A glutamate sits on a strand of our target, just ahead of a loop carrying lysine, leucine and arginine. The target is a MaoC-like domain-containing protein from Actinomycetes, and facing it is a helical minibinder of 85 residues.

Target sequence: MTARVFATPADLLGAVGERLGTSSWRTVDQRTVDGFAEVTGDHQWIHRAGPAADAGPFGGPVAHGFLTLSLVVPMLDEVLRVDGASSVVNKGVDALRFTAPVPAGGRVRVTAELASAKSRPRDFVEAVLSVVVEIEGKLRPACKADLVMLYR

Starting binder: MSLVEMSRDIVRKIREQEITIDQLEALLARLVRRARRQGKSPKELRAIFVKQAVKQKLDPEDLEFALIYLRFMWKDAEAAEKAQQ

In silico complex, binder last:
């Protein structure tokens, strides 16, 4: 799968409603989970490898929900590129739901749709990307969200 | 199988957590192809699917998720049909 490529931010206006694609699978290993815990300070026991997590509600350590959302940024590079954009800004996240835990060592990928796009002042285009973060071998996604992006 | 029977079976599998996302996509793609061959619109197929989901009391979030992928499979089928022209 190759990224859907737009020559300029304005080209997004003509692609509203299109499925943009699906990224490759990405492993969320324990080292990544531990790194996220360190930088955020979220050291909850369900994210730590060990007997507590193994005996816990998920049968082992799980990734933070916000880690799985944050990983959408690099995964979207495989789905969408706007080559003529000088900047991309994360404006917001709407309708976010965390629907299943991602086991540490599990794999995730993103599927995205261009839900809307419109012109904004200072030559920005505001795009809403509806994303689903899938978990390999599972039905329910890690999360679903509408990402509000500004391209210039 | 009819669109109703296919939809009923897919909804049951979602409710019982018997399938993976890849399997769901494959089943929905087949359902969409069948519906398009019968001349159904996306709205008509969605109504059939939703009716089965309501009858089986499918979790609303699972239904929302399934409808996202139903729409994806419909758009894929449209693109494939246009490529044949």
């Amino acid at each position: 799968m190759t990224a859907r490529v737009f020559a300029t931010p304005a080209d997004l206006l003509g692609a509203v409603g299109e499925r943009l694609g699906t990224s490759s699978w990405r492993t969320v290993d324990q080292r990544t989970v531990d790194g996220f815990a360190e930088v955020t300070g979220d050291h909850q026991w369900i994210h730590r490898a060990g007997p507590a997590a193994d005996a816990g509600p998920f049968g082992g350590p799980v990734a933070h929900g916000f880690l799985t959302l944050s990983l959408v940024v690099p995964m979207l590079d495989e789905v969408l590129r706007v080559d003529g954009a000088s900047s991309v800004v994360n404006k917001g996240v709407d309708a976010l739901r965390f629907t299943a835990p991602v086991p540490a060592g599990g794999r995730v990928r993103v599927t995205a749709e261009l839900a809307s796009a419109k012109s904004r002042p200072r030559d920005f285009v505001e795009a809403v990307l509806s994303v689903v973060v899938e978990i390999e071998g599972k039905l329910r996604p890690a999360c679903k969200a509408d990402l509000v992006m500004l391209y210039r | 199988m009819s669109l109703v029977e296919m939809s009923r079976d897919i909804v049951r599998k979602i409710r019982e957590q018997e399938i993976t996302i890849d399997q769901l996509e494959a089943l929905l793609a087949r359902l969409v192809r069948r519906a398009r061959r019968q001349g159904k619109s996306p709205k008509e197929l969605r109504a059939i699917f939703v009716k089965q989901a309501v009858k089986q009391k499918l979790d609303p979030e699972d239904l929302e998720f399934a409808l996202i992928y139903l729409r994806f499979m419909w758009k894929d089928a449209e693109a494939a049909e246009k490529a044949q022209q």

All structures and effects on binding here are computed from a model's view of the interface, not measured. Each mutant is compared with the reference, the best design so far.

## Ile21→Arg

Problem: On binder helix 2, Ile21 rests against target Glu134 and shares a backbone hydrogen bond with target Lys138. Should we expect Ile21→Arg to bind worse than the reference?

Solution: Yes, far worse, and the model cannot place the binder reliably. Arginine could in principle pair with Glu134, but may be too long for this spot.

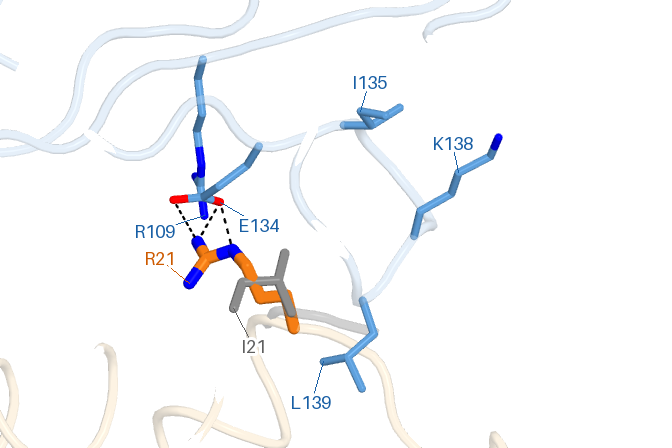
Ile21→Arg, with the old side chain gray, the new one orange and target residues, including Glu134 and Lys138, blue. These views use one predicted model apiece and draw its polar contacts as dashes; the text counts only contacts that most of the models share.

## Ile21→Lys

Problem: Ile21→Lys puts a flexible amine at the same spot by target Glu134. Is it predicted to at least match the reference?

Solution: No, it falls far short, with no dependable binding geometry. A long, positive side chain apparently fits poorly here.

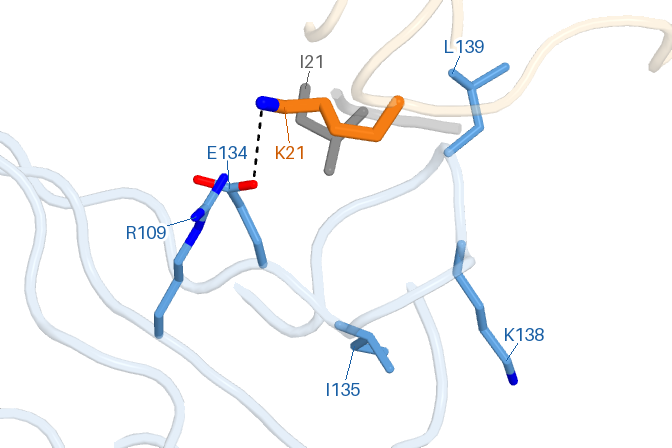
Ile21→Lys beside target Arg109, Glu134 and Lys138.

## Phe65→Glu

Problem: Phe65, on binder helix 4, lies against target Val132, Leu139 and Pro141. Is Phe65→Glu likely to strengthen binding?

Solution: No, predicted binding weakens greatly, and the binder's placement becomes uncertain. A charge is probably costly to bury among these nonpolar residues.

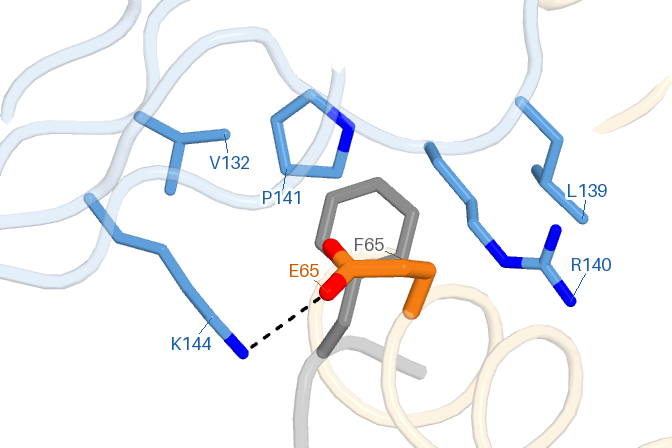
Phe65→Glu with target Val132, Leu139 and Pro141.

## Glu61→Leu

Problem: Glu61, on binder helix 4, only grazes target Arg97, Thr99 and Lys144. How does Glu61→Leu look for binding?

Solution: Unremarkable: predicted binding is about the same, so the reference stays. Leucine meets target Thr99 and Arg140, while binder Glu64 loses its salt bridge to target Lys144. Gains and losses may cancel.

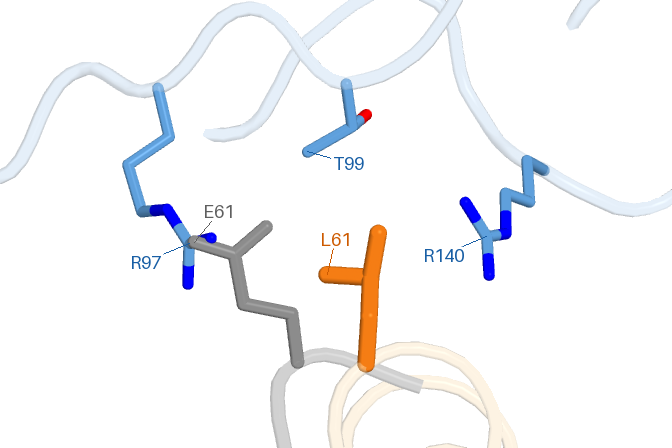
Glu61→Leu near target Arg97, Thr99 and Arg140.

## Glu25→Pro

Problem: Glu25, on binder helix 2, sits near the like charge of target Glu134. Does Glu25→Pro reduce predicted affinity?

Solution: No, it changes little, and the edit is not kept. Proline makes no lasting target contact. Any relief from repulsion may be offset by its poor fit in helices.

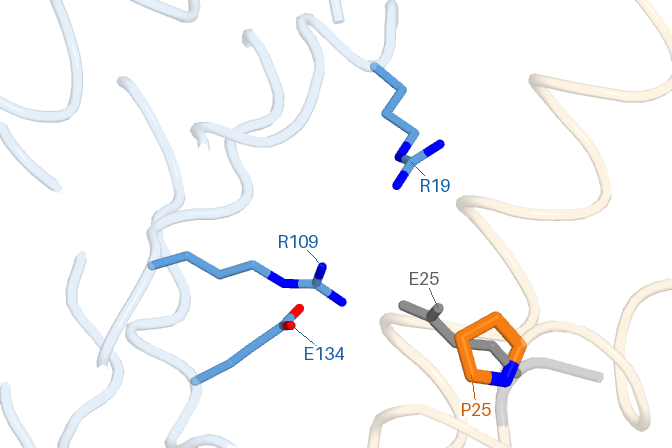
Glu25→Pro with target Arg19, Arg109 and Glu134.

## Phe72→Arg

Problem: Phe72, on binder helix 4, covers target Arg19, Thr111 and Glu113. Is the Phe72→Arg mutant expected to bind worse?

Solution: Yes, worse than the reference. Arginine still touches Thr111 and forms a salt bridge with target Glu134, but brings positive charge close to Arg19. Repulsion and lost ring packing probably outweigh the bridge.

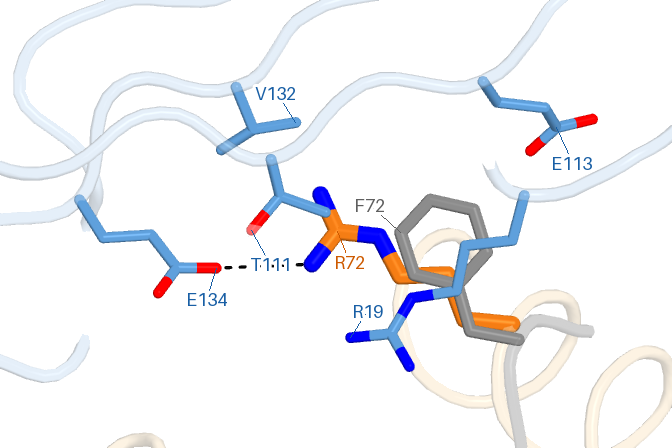
Phe72→Arg among target Arg19, Thr111 and Glu134.

## Asp76→Tyr

Problem: Asp76, on binder helix 4, forms a salt bridge with target Arg19. We want predicted binding at least as good as the reference's. Does Asp76→Tyr clear that bar?

Solution: No, it misses widely, and no convincing complex emerges. Trading a charge pair for a bulky neutral ring is a plausible cause.

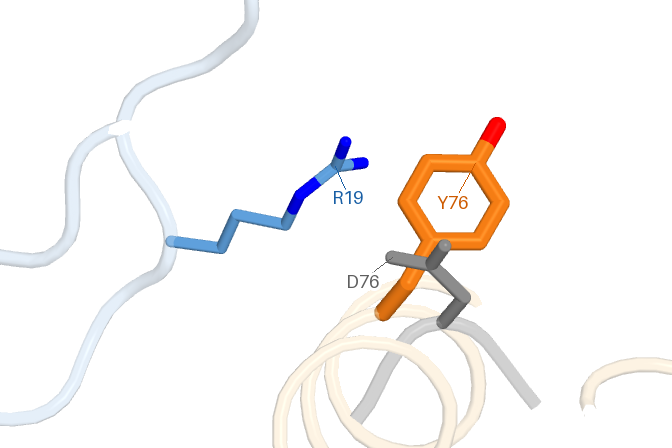
Asp76→Tyr beside target Arg19.

## Phe72→Trp

Problem: Phe72→Trp changes the binder ring lying over target Arg19, Thr111 and Glu113. Is stronger binding likely?

Solution: Yes, predicted binding improves, and this mutant becomes the reference. Tryptophan keeps those contacts, reaches target Val132 and hydrogen bonds to Glu113. Its broad ring and NH group seem to suit this partly polar surface.

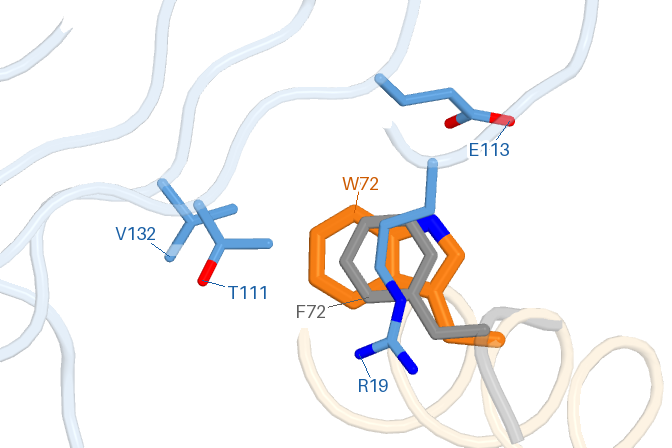
Phe72→Trp with target Arg19, Thr111, Glu113 and Val132.

## Ile21→Ser

Problem: Binder Ile21 touches target Glu134 and pairs backbones with target Lys138. How does Ile21→Ser look?

Solution: Promising: predicted binding improves greatly, and Ser21 joins Trp72 in the reference. Serine keeps the backbone pairing, touches target Leu139, and adds hydrogen bonds to Glu134 and the Lys138 backbone. Binder Ile14, Leu24 and Phe65 lose contact with Leu139, but the compact hydroxyl's bonds apparently more than compensate.

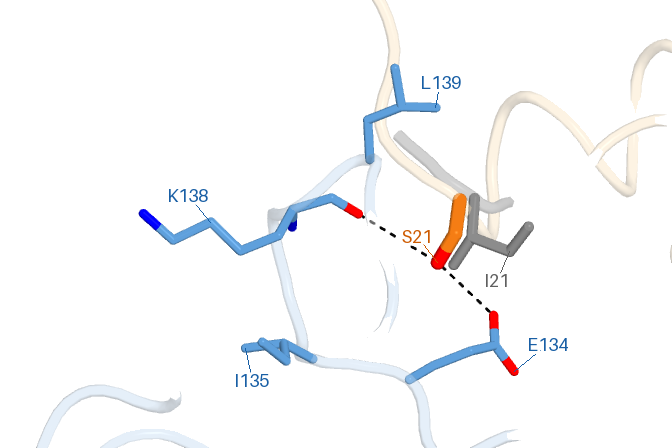
Ile21→Ser beside target Glu134, Lys138 and Leu139.

## Ser21→Gly

Problem: Binder Ser21 now bonds to target Glu134 and the Lys138 backbone. Does Ser21→Gly lower predicted affinity?

Solution: Yes, it lowers it. Only the backbone pairing survives at this position, suggesting that serine contributes through its hydroxyl as well as its small size.

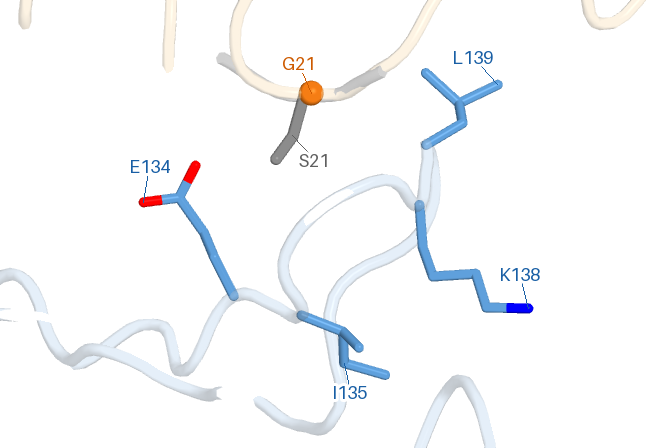
Ser21→Gly near target Glu134 and Lys138.

## Trp72→His

Problem: Binder Trp72 spans target Arg19, Thr111, Glu113 and Val132. Should we expect Trp72→His to bind worse than the reference?

Solution: Yes, far worse. Histidine retains Arg19 and Thr111 but loses Val132 and Glu113, hydrogen bond included. Its ring is probably too small to cover the patch.

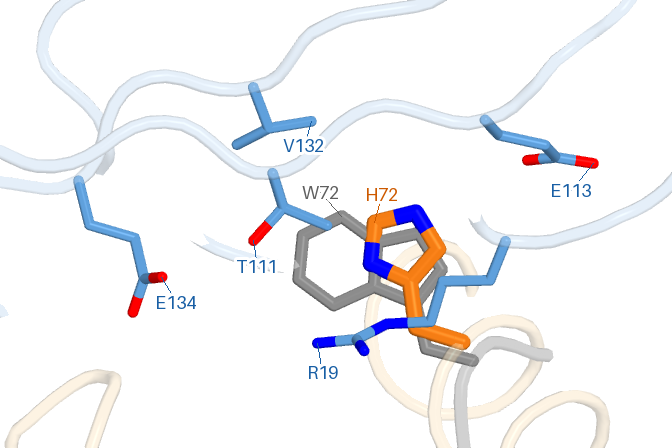
Trp72→His with target Arg19, Thr111, Glu113 and Val132.

## Trp72→Gln

Problem: Binder Trp72 covers that patch and hydrogen bonds to target Glu113. Is Trp72→Gln, which offers an amide, predicted to do at least as well?

Solution: No, it falls far short. Glutamine merely brushes target Arg19, Thr111 and Val132. A hydrogen bond donor without a broad ring seems insufficient.

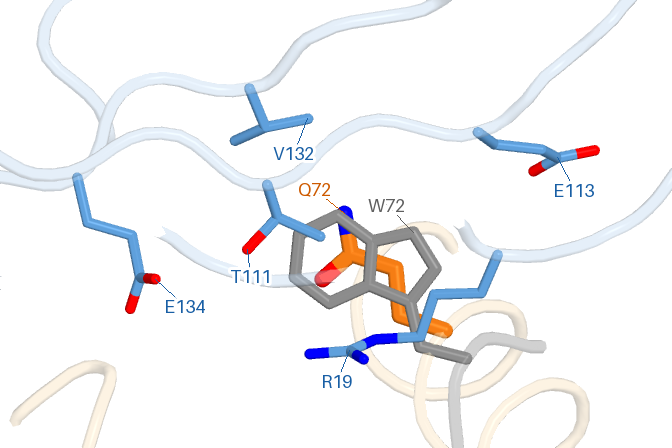
Trp72→Gln near target Arg19, Thr111 and Val132.

## Ser21→Gln

Problem: Ser21→Gln exchanges the binder hydroxyl that bonds to target Glu134 for an amide. Is it likely to strengthen binding?

Solution: No, predicted binding is much weaker. Glutamine still bonds to Glu134, but loses the side-chain bond to the target's Lys138 backbone and the contact with Leu139. It is probably too long to reproduce serine's geometry.

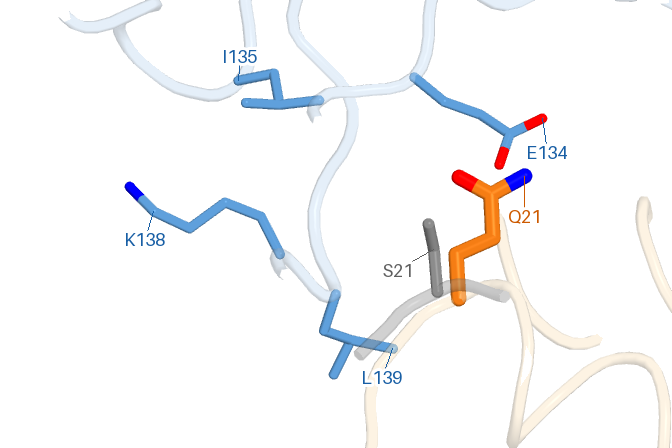
Ser21→Gln beside target Glu134, Lys138 and Leu139.

## Phe65→His

Problem: In the current reference, binder Phe65 nestles against target Thr99, Pro141 and Lys144. What is the outlook for Phe65→His?

Solution: Poor; modelled binding deteriorates sharply. Histidine keeps Pro141 and hydrogen bonds to the backbone of target Leu139, but leaves Thr99 and Lys144. As with glutamate, polarity seems a poor substitute for nonpolar packing.

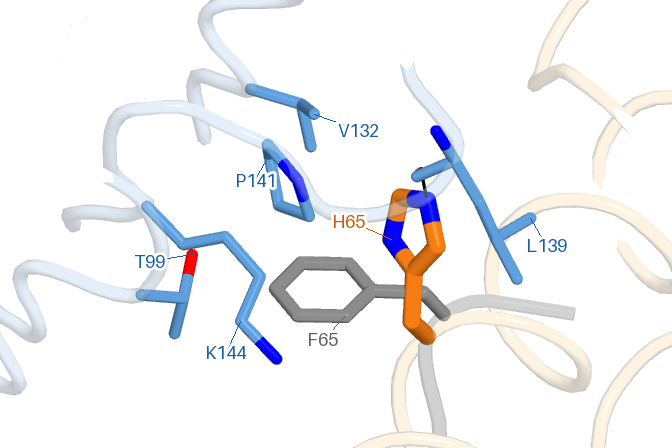
Phe65→His among target Thr99, Leu139, Pro141 and Lys144.

## Ser21→Asp

Problem: Binder Ser21 hydrogen bonds to target Glu134 and Lys138. Does Ser21→Asp, another short polar option, reduce computed affinity?

Solution: Yes, greatly. Aspartate bonds to the backbone of target Gly137, but loses the backbone pairing with Lys138 and puts negative charge beside Glu134. Repulsion probably disturbs the fit.

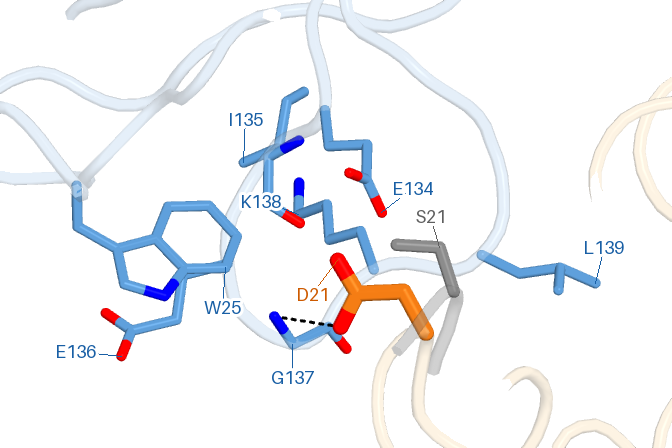
Ser21→Asp with target Glu134, Gly137 and Lys138.

## Glu64→Ser

Problem: Glu64, on binder helix 4, makes a salt bridge with target Lys144. Is Glu64→Ser expected to bind worse than the reference?

Solution: Yes, worse. Serine finds no stable partner, and binder Glu61 and Trp72 lose polar bonds to target Arg97 and Glu113, respectively. The missing Lys144 bridge is probably part of the cost.

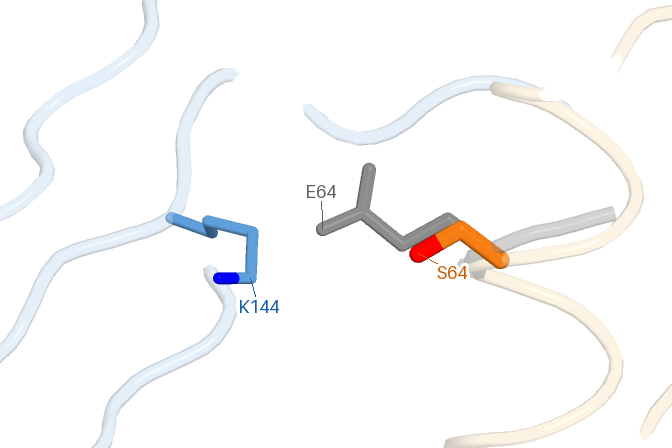
Glu64→Ser beside target Lys144.

## Ser21→Leu

Problem: Ser21→Leu puts a nonpolar side chain where the binder's hydroxyl meets target Glu134 and Lys138. Does predicted binding match or beat the reference?

Solution: No, it is far weaker. Leucine touches Glu134 and keeps the backbone pairing, much as isoleucine does. Its side chain cannot hydrogen bond, which likely explains the gap.

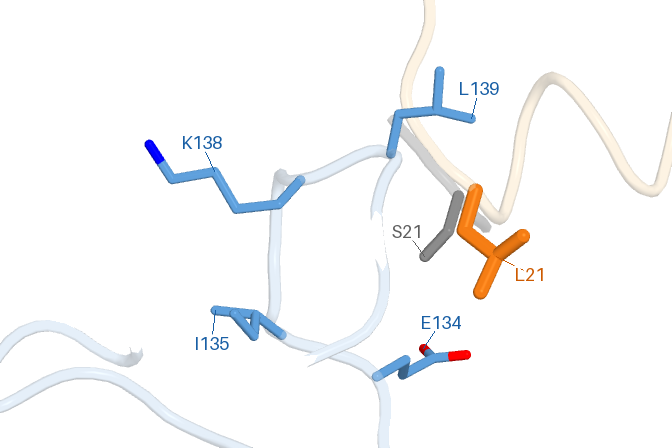
Ser21→Leu near target Glu134, Lys138 and Leu139.

## Thr20→Ile

Problem: Thr20, in the binder loop before helix 2, leans on target Gly137. Is Thr20→Ile likely to tighten binding?

Solution: No, it is predicted to weaken it greatly. Isoleucine touches both Gly137 and target Lys138, while binder Trp72 loses its hydrogen bond to target Glu113. These contacts do not readily explain so large a drop.

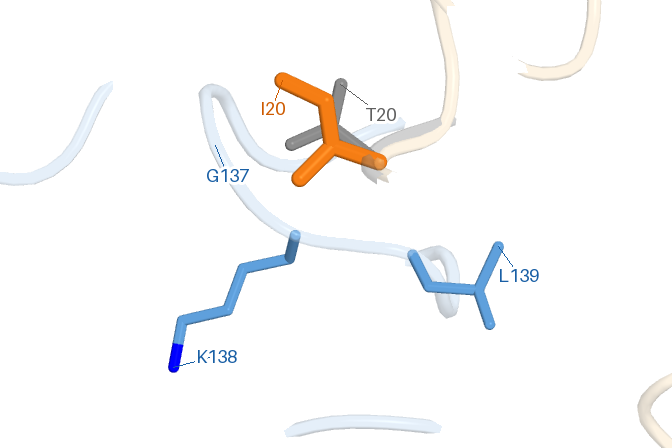
Thr20→Ile with target Gly137, Lys138 and Leu139.

## What this target wants

The best design carries Ile21→Ser + Phe72→Trp and is predicted to bind far better than the start.

Final binder: MSLVEMSRDIVRKIREQEITSDQLEALLARLVRRARRQGKSPKELRAIFVKQAVKQKLDPEDLEFALIYLRWMWKDAEAAEKAQQ

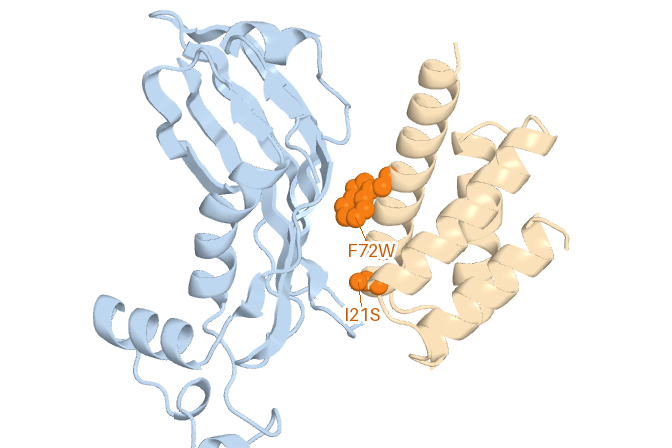
The final complex, with the target pale blue, the binder pale orange and the side chains from Ile21→Ser + Phe72→Trp as orange spheres.

The predictions favor a small, neutral hydroxyl at binder position 21, where serine bonds to both target Glu134 and the Lys138 backbone. At position 72 they favor tryptophan, broad enough to span target Arg19, Thr111, Glu113 and Val132 while bonding to Glu113. At position 65 they favor phenylalanine's nonpolar ring against target Pro141.

Around these anchors, the predictions support keeping binder Thr20 and the acids Glu64 and Asp76, which pair with target Lys144 and Arg19. Binder positions 25 and 61 each tolerate the one edit tried. The choices they argue against are glycine, larger or charged side chains at 21, glutamate or histidine at 65, and giving up the large aromatic ring at 72.